The target, a DUF7884 domain-containing protein from bacterial candidate phyla: MGISAQRAVPILRRLFGHLPSGVAFRLWDGAPVTLGAGAPACTVVLHRPETFSRLVRDPSPLNFAEAYVEGDIDIEGDLFAAMRLANSIEDLRVSFVDRVRILLALVRG

The starting binder, a 113-residue nanobody: DVQLQASGGGSVQAGGSLRLSCVASQNISDIQSLGWYRQVPGSQRERVALILSDIPFYAGSVEGRFTISRDNAKNSIYLQMNNLKPEDSAVYYCRAQSRGDYWGQGTQVTVSS

Predicted structure:
């Protein structure tokens, strides 16, 4: 059994909450999450908690793009905006404390 | 079915360059996902580069050194590899994904120190 959608929200906020552009997520329980400063150009649909865990454990633009190609996520709205956002993921600063928090959240899932 | 023919591999010294080509049997202009993967014997095939919606993505180990591109007029996908290292030695496979998942036969790249 994977991480609950409710526990995934704080992780998403940590990773994407500081971005100047808006992004929306729809989690595997149907819950919407809107992050960032602006109106979201796209919604990233996460179908399964296992996909979320994989992407947050090793966040990279390539891993995100491949998840879309494999059908593990869907993009609603502006696909180009979503891919440009994915390419900015390498600017994320994942501190030691954040990595520990993420690993603990994945284990509790 | 899409048939993919990979070529351009060979042996080079470290620091050298190679350009891999992959020619498709069908028009690729409507294929959203095109990529290059590599495999060292005994290891899993690893992702090197991907074009999705005309946006390129790279593995961290090759970023800044490799460039993926497509030429729809020639039904071709390319991988320009610069500043090659011995760690880049592998069989390189091109991939096209649409309704099906299609792989080229591979082309060997060998980088000597």
């Amino acid at each position: 059994m994977g991480i609950s959608a409710q526990r995934a929200v704080p992780i998403l906020r940590r990773l994407f909450g500081h971005l100047p552009s808006g992004v929306a997520f729809r989690l595997w329980d149907g819950a919407p999450v809107t992050l960032g400063a602006g109106a979201p150009a796209c919604t990233v649909v996460l179908h399964r908690p296992e996909t979320f865990s994989r992407l947050v454990r090793d966040p990279s633009p390539l891993n995100f793009a491949e998840a879309y190609v494999e059908g593990d996520i869907d993009i609603e709205g502006d696909l180009f905006a979503a891919m440009r956002l994915a390419n900015s993921i390498e600017d994320l600063r994942v501190s030691f404390v954040d990595r520990v928090r993420i690993l603990l959240a994945l284990v509790r899932g | 079915d899409v048939q993919l023919q990979a070529s351009g591999g060979g042996s080079v010294q470290a620091g050298g360059s190679l350009r891999l080509s992959c020619v498709a049997s069908q028009n690729i202009s409507d294929i959203q996902s095109l990529g290059w993967y590599r495999q060292v014997p005994g290891s899993q095939r690893e992702r090197v580069a991907l074009i999705l919606s005309d946006i390129p993505f790279y593995a961290g180990s090759v970023e800044g050194r490799f460039t993926i591109s497509r030429d729809n007029a020639k039904n071709s996908i390319y991988l320009q590899m610069n500043n090659l290292k011995p760690e880049d030695s592998a069989v390189y496979y091109c991939r096209a994904q649409s309704r099906g998942d299609y792989w080229g036969q591979g082309t060997q790249v060998t980088v000597s120190s």

The site was helical, with hydrophobic target residues Pro61, Leu62, Ala65, Tyr68, Val69, Leu79, Phe80 and Met83 alongside the polar Glu66, Glu70, Arg84 and Asn87. Numbering is sequential along each chain, not an antibody scheme. Every residue named from 61 to 90 is the target's, and all others are the binder's. The structures and binding effects were all computed, so experiments might tell a different story.

## Round 1: Gln97Lys

The first replacement lay in CDR3. The starting design could not be placed reliably on the target, so Gln97 had no assignable contacts. Gln97Lys was expected to raise affinity, and the variant became the reference, the design to build on and beat. Lys97 lay against target Val69, probably through the hydrocarbon part of its side chain.

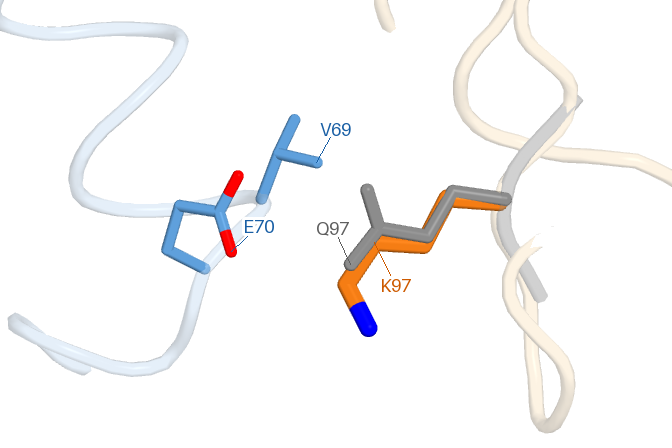
Gln97Lys with target Val69 and Glu70, showing the old side chain in gray, the new in orange and target residues in blue. The close-ups each come from a single predicted structure, whose polar contacts are dashed; the text follows the consensus of the predictions, so the two can differ.

## Round 2: Gln32Leu + Leu52Val + Ile55Asn

In CDR1, Gln32 had grazed target Tyr68 and Leu79. In CDR2, Leu52 had touched Ala65, Tyr68, Val69 and Met83, and Ile55 had touched Phe80 and Met83. The variant behaved as an improved binder in the prediction and became the reference.

Leu32 brushed Leu79, Val52 kept Tyr68 and Met83, and Asn55 met Met83 and Arg84. Binder Ser53 reached Leu79, while Tyr37 lost its hydrogen bond to Glu66. The shorter valine may have let CDR2 settle better, although no replacement was isolated.

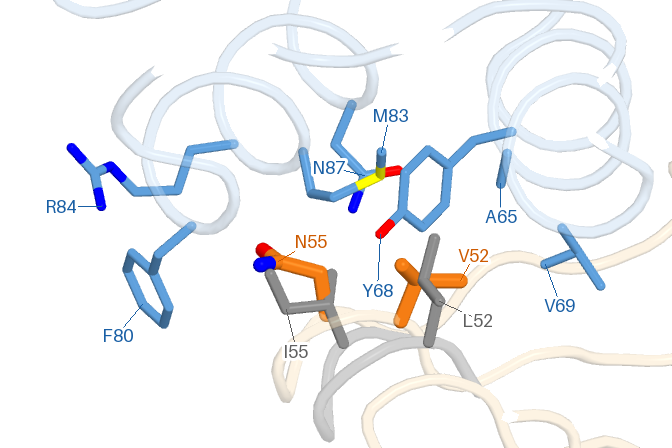
Leu52Val + Ile55Asn with target Ala65, Tyr68, Val69, Phe80, Met83 and Arg84.

## Round 3: Ser53Ala + Ser98Gly

Ser53 had rested on target Leu79, while Ser98 in CDR3 had no lasting contact. The change seemed to help predicted binding and was carried forward. Ala53 touched both Leu79 and Phe80, and Gly98 stayed clear. Leu32 gained Phe80, Val52 gained Ala65, and Leu50 traded Leu62 for Val69. Removing a hydroxyl plausibly suited this greasy patch, though the glycine may have contributed indirectly.

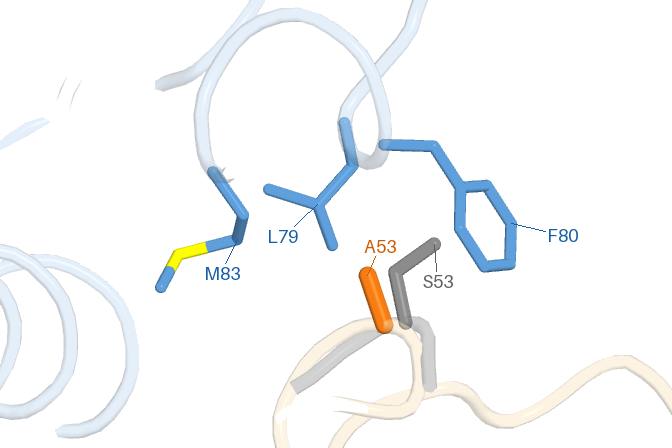
Ser53Ala with target Leu79, Phe80 and Met83.

## Round 4: Ser33Ala + Asn55Phe + Pro56Thr

Ser33 in CDR1 had skimmed target Tyr68 and Val69. Asn55 had touched Met83 and hydrogen-bonded to Asn87, and Pro56 had no steady partner. The combination was a predicted gain for binding and became the reference.

Ala33 settled on Tyr68, and Phe55 spread across Pro61, Met83, Arg84 and Asn87, while Thr56 stayed free. Binder Arg95 gained packing against Val69 and a hydrogen bond to its backbone. Broad aromatic packing may have outweighed the lost asparagine bond, but the credit belonged to the set.

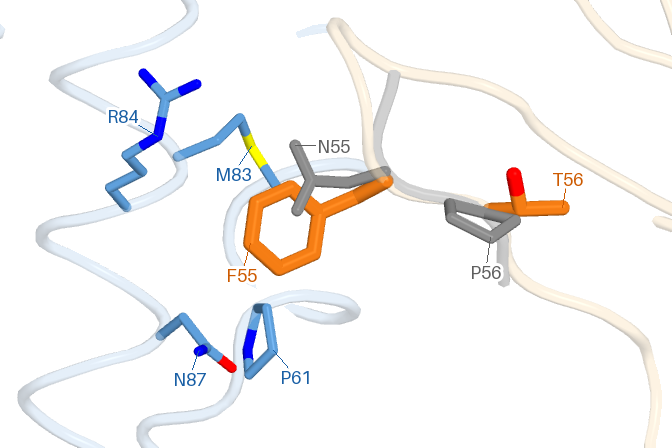
Asn55Phe + Pro56Thr with target Pro61, Met83, Arg84 and Asn87.

## Round 5: Ala53Phe

Ala53 had nestled against target Leu79 and Phe80. The computed effect on binding was strongly unfavorable, and the reference stood. The pose shifted, putting Phe53 on Ala82, Met83 and Ala86 and pulling Leu32 off Phe80 and Val52 off Leu79. The ring was probably too large for the space the methyl group had filled.

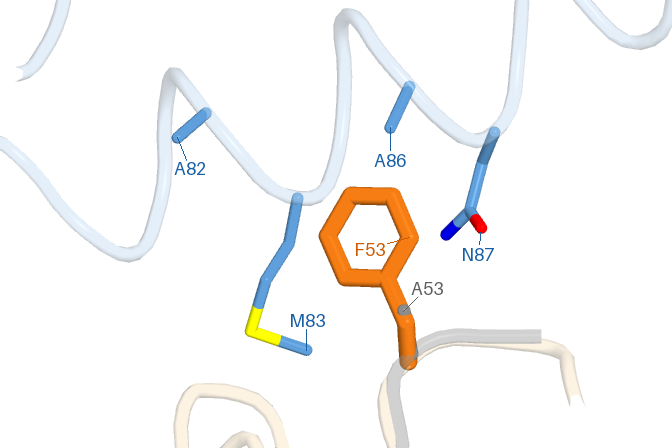
Ala53Phe with target Ala82, Met83, Ala86 and Asn87, the old binder laid onto the new pose.

## Round 6: Phe55Tyr

Phe55 had covered target Pro61, Met83, Arg84 and Asn87. In this binder, Phe55Tyr did not appreciably alter predicted binding, and the reference kept phenylalanine. Tyr55 retained only Met83 and Asn87, suggesting that an aromatic ring against those residues was sufficient.

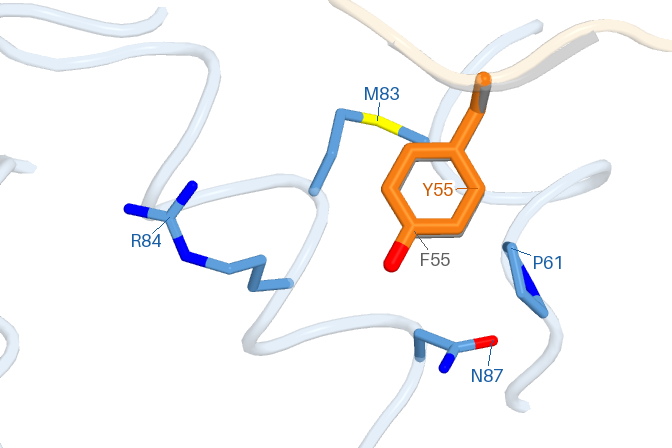
Phe55Tyr with target Pro61, Met83, Arg84 and Asn87.

## Round 7: Asp54Asn + Phe55Leu + Arg95Tyr

Asp54 had touched target Phe80, next to Phe55 on the Met83 patch. Arg95 in CDR3 had held Val69 and formed a salt bridge with Glu70. The replacements were expected to lower affinity sharply and were dropped.

Asn54 kept Phe80, but Leu55 lost Pro61 and Arg84. Tyr95 still touched Val69, without the backbone hydrogen bond or the salt bridge. Losing those polar anchors, the ring at 55, or both could explain the result.

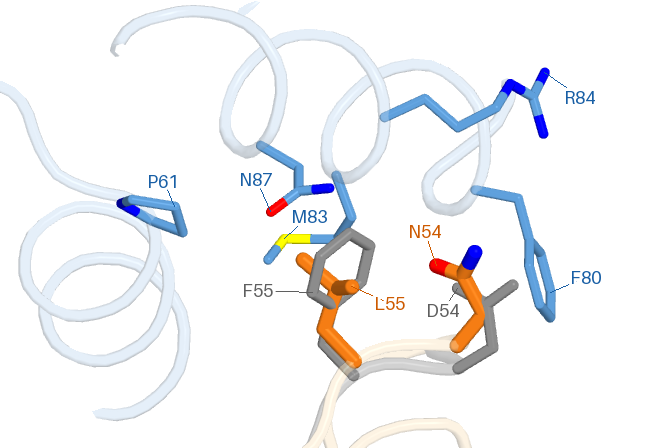
Asp54Asn + Phe55Leu with target Pro61, Phe80, Met83, Arg84 and Asn87.

## Round 8: Ala53Trp + Arg95Asn + Lys97Tyr

Ala53 had contacted target Leu79 and Phe80, Arg95 had engaged Val69 and Glu70, and Lys97 had leaned on Val69. The modelled variant behaved as a severely compromised binder and was not kept.

It adopted a different pose, with Trp53 across Ala65, Tyr68, Val69, Leu79 and Met83. Tyr97 touched Leu62 and hydrogen-bonded to Glu66, while Asn95 held nothing steadily. The new contacts apparently could not compensate for bulk at 53 and the missing arginine.

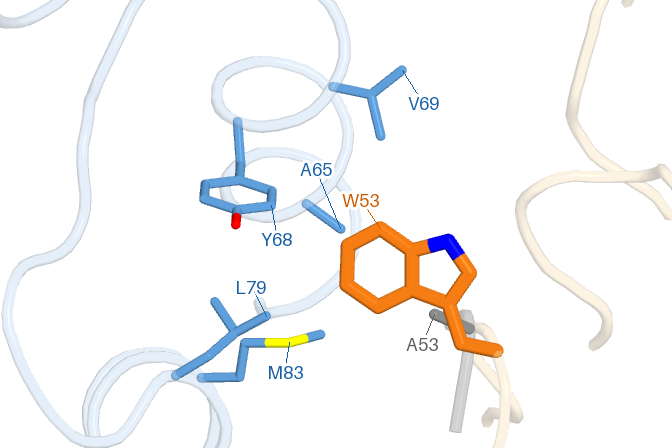
Ala53Trp with target Ala65, Tyr68, Val69, Leu79 and Met83, the old binder laid onto the new pose.

## Round 9: Phe57Val

Phe57 in CDR2 had spanned target Pro61, Leu62, Ala65 and Met83. The change seemed to hurt predicted binding badly, so phenylalanine stayed. No reliable pose emerged, probably because valine was too short to bridge that hydrophobic surface.

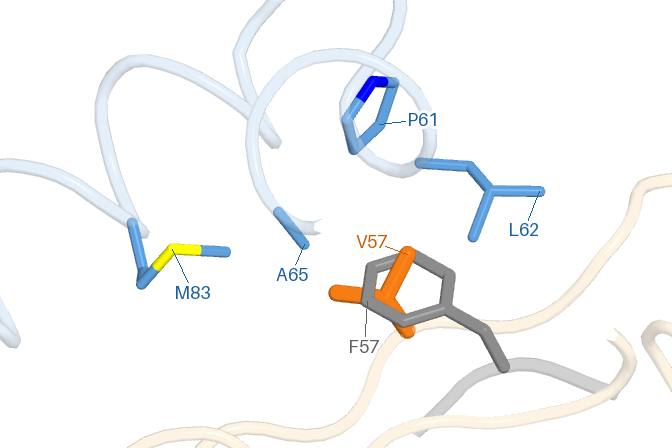
Phe57Val with target Pro61, Leu62, Ala65 and Met83.

## Round 10: Val52Leu + Ala53Ser + Phe55Ile

Val52 had touched target Ala65, Leu79 and Met83, with Ala53 on Leu79 and Phe80 and Phe55 on the Met83 patch. Restoring these starting residues was a large predicted loss for binding, and the reference held. Leu52 kept only Ala65, Ser53 moved to Met83, and Ile55 merely grazed Pro61 and Asn87. Thinner packing across CDR2 was the likely cause.

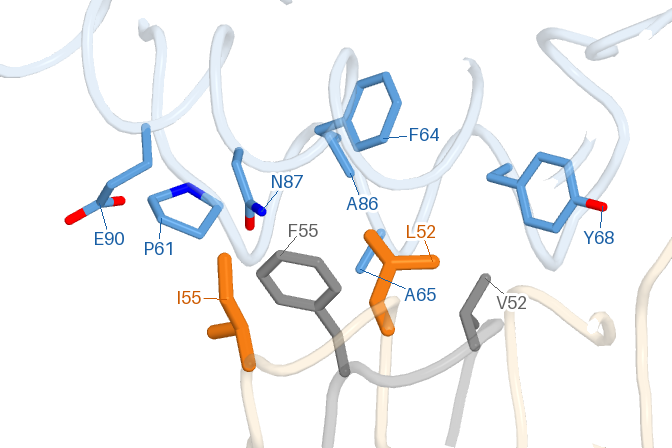
Val52Leu + Phe55Ile with target residues including Pro61, Ala65, Tyr68 and Asn87.

## Round 11: Leu32Lys + Asp54Gly + Phe55Leu

Leu32 had lain against target Leu79 and Phe80, Asp54 against Phe80, and Phe55 around Met83. The predicted effect was very unfavorable for binding, and nothing was retained. Lys32 moved to Tyr68, Gly54 lost steady contact, and Leu55 sat on Phe80, Met83 and Arg84. A charge at 32 probably suited the hydrophobic patch poorly, though the other replacements may also have mattered.

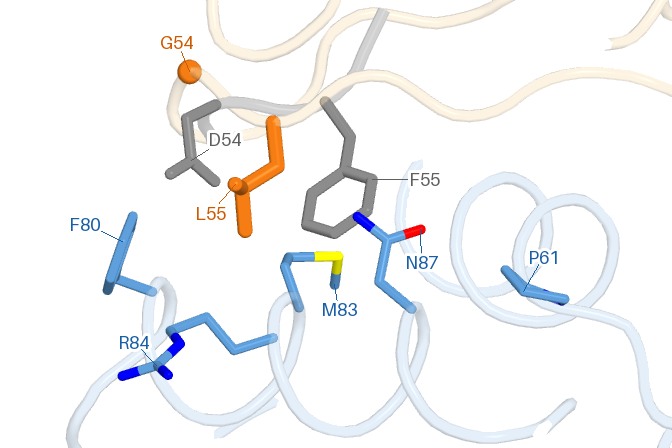
Asp54Gly + Phe55Leu with target Pro61, Phe80, Met83, Arg84 and Asn87.

## Round 12: Val52Leu + Lys97Gln

Val52 had sat among target Ala65, Leu79 and Met83, and Lys97 on Val69. In this binder, the pair greatly reduced predicted binding and was set aside.

The pose shifted. Leu52 exchanged Leu79 for Tyr68 and Val69, and Leu32 lost both Leu79 and Phe80. New hydrogen bonds, including Gln97 to target Glu70, apparently did not make up for the disturbed packing.

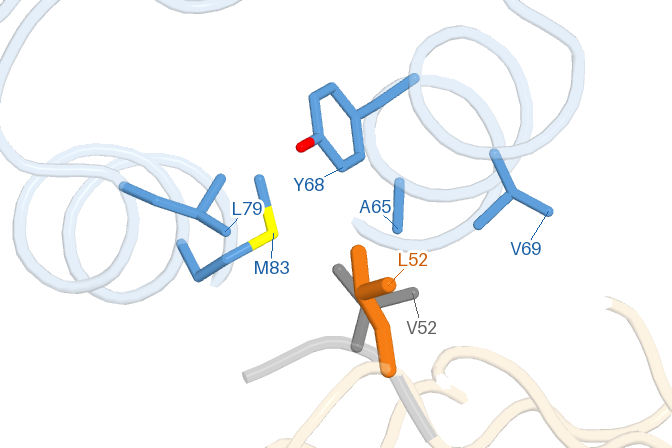
Val52Leu with target Ala65, Tyr68, Val69, Leu79 and Met83.

## Round 13: Leu32Phe + Leu50Arg + Asp54Thr

Leu32 had contacted target Leu79 and Phe80, while in CDR2 Leu50 had touched Val69 and Asp54 had touched Phe80. The set was expected to lower affinity greatly, leaving the reference unchanged. The variant could not be placed with confidence, so no contacts explained the result. A charged arginine facing Val69 was one possible cause.

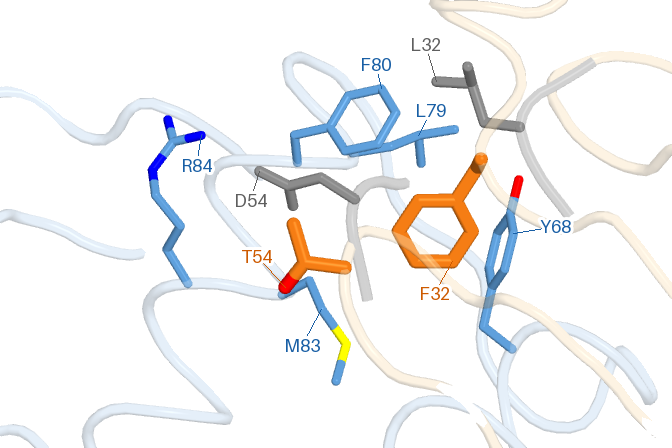
Leu32Phe + Asp54Thr with target Tyr68, Leu79, Phe80, Met83 and Arg84.

## Round 14: Leu32Arg + Phe55Tyr

Leu32 had covered target Leu79 and Phe80, and Phe55 the Met83 patch. The variant behaved as a weaker binder in the prediction and was dropped. Arg32 kept only Phe80, while Tyr55 touched Phe80, Met83, Arg84 and Asn87. Since Phe55Tyr alone had been about neutral, the charge at 32 was the likelier culprit.

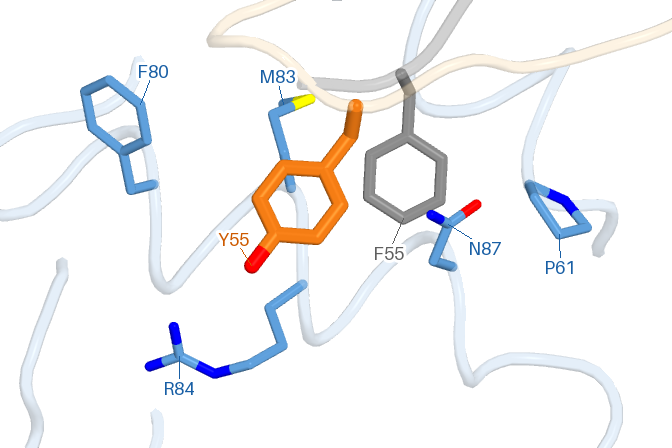
Phe55Tyr with target Pro61, Phe80, Met83, Arg84 and Asn87.

## Round 15: Phe55Val + Lys97Phe

Phe55 had reached target Pro61, Met83, Arg84 and Asn87, and Lys97 had touched Val69. The change seemed to hurt modelled binding severely and was not adopted. Val55 lost Pro61, and Phe97 stayed on Val69. Ala33, Leu50 and Val52 lost Tyr68, Val69 and Ala65 respectively, suggesting a wider loosening that could not be assigned to either replacement.

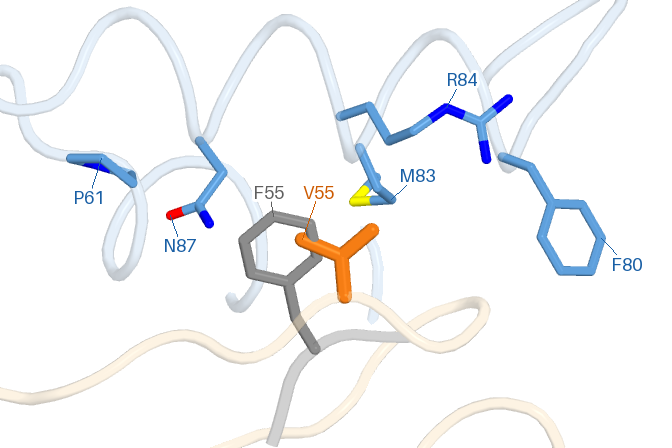
Phe55Val with target Pro61, Phe80, Met83, Arg84 and Asn87.

## Round 16: Leu32Ile + Asp54Arg

Leu32 had rested on target Leu79 and Phe80, and Asp54 on Phe80. The pair was a large computed loss for binding, and the reference stood. Both new side chains kept those contacts, but Arg54 lay close to target Arg84, and Val52 and Ala53 lost Leu79. Repulsion between the arginines was a plausible cause, although the isoleucine was not tested separately.

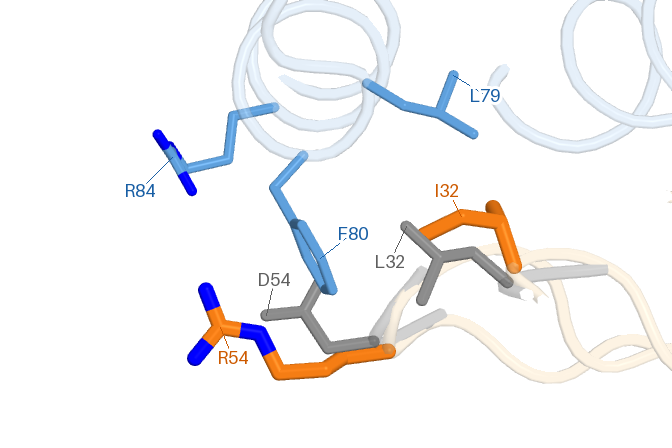
Leu32Ile + Asp54Arg with target Leu79, Phe80 and Arg84.

## The resulting design

The best design overall came from round 4: DVQLQASGGGSVQAGGSLRLSCVASQNISDILALGWYRQVPGSQRERVALIVADFTFYAGSVEGRFTISRDNAKNSIYLQMNNLKPEDSAVYYCRAKGRGDYWGQGTQVTVSS

It carried Gln32Leu + Ser33Ala + Leu52Val + Ser53Ala + Ile55Phe + Pro56Thr + Gln97Lys + Ser98Gly. It had a confidently modelled interface and was predicted to bind far better than the start.

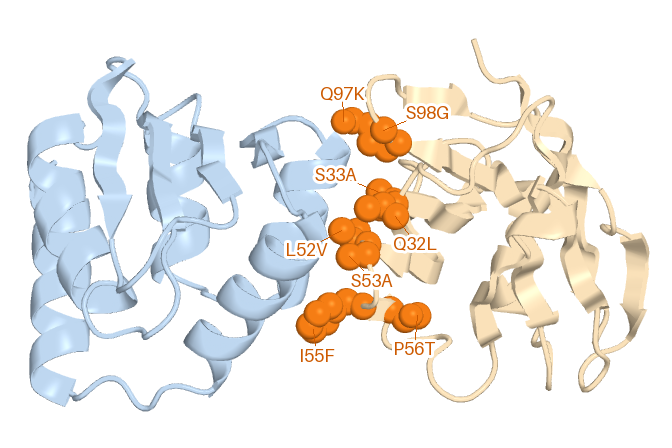
The final complex, with the target pale blue, the binder pale orange and side chains that differ from the start as orange spheres.

## What this target wanted

The predictions favored a closely fitted hydrophobic interface centered on CDR2. Single replacements gave the clearest evidence: phenylalanine at binder position 57 across target Pro61, Leu62, Ala65 and Met83, a small alanine at 53 against Leu79 and Phe80, and either phenylalanine or tyrosine at 55.

Combined replacements pointed less directly to a compact valine at 52, leucines at 32 and 50, alanine at 33 and lysine at 97. Salt bridges from binder Arg95 to target Glu70 and from framework Arg47 to target Glu66 complemented the packing.

The predictions disfavored bulk at 53 and a short side chain at 57. Within combinations, they also disfavored positive charge at 32, 50 or 54, leucine at 52, aliphatic residues at 55 and the loss of Arg95.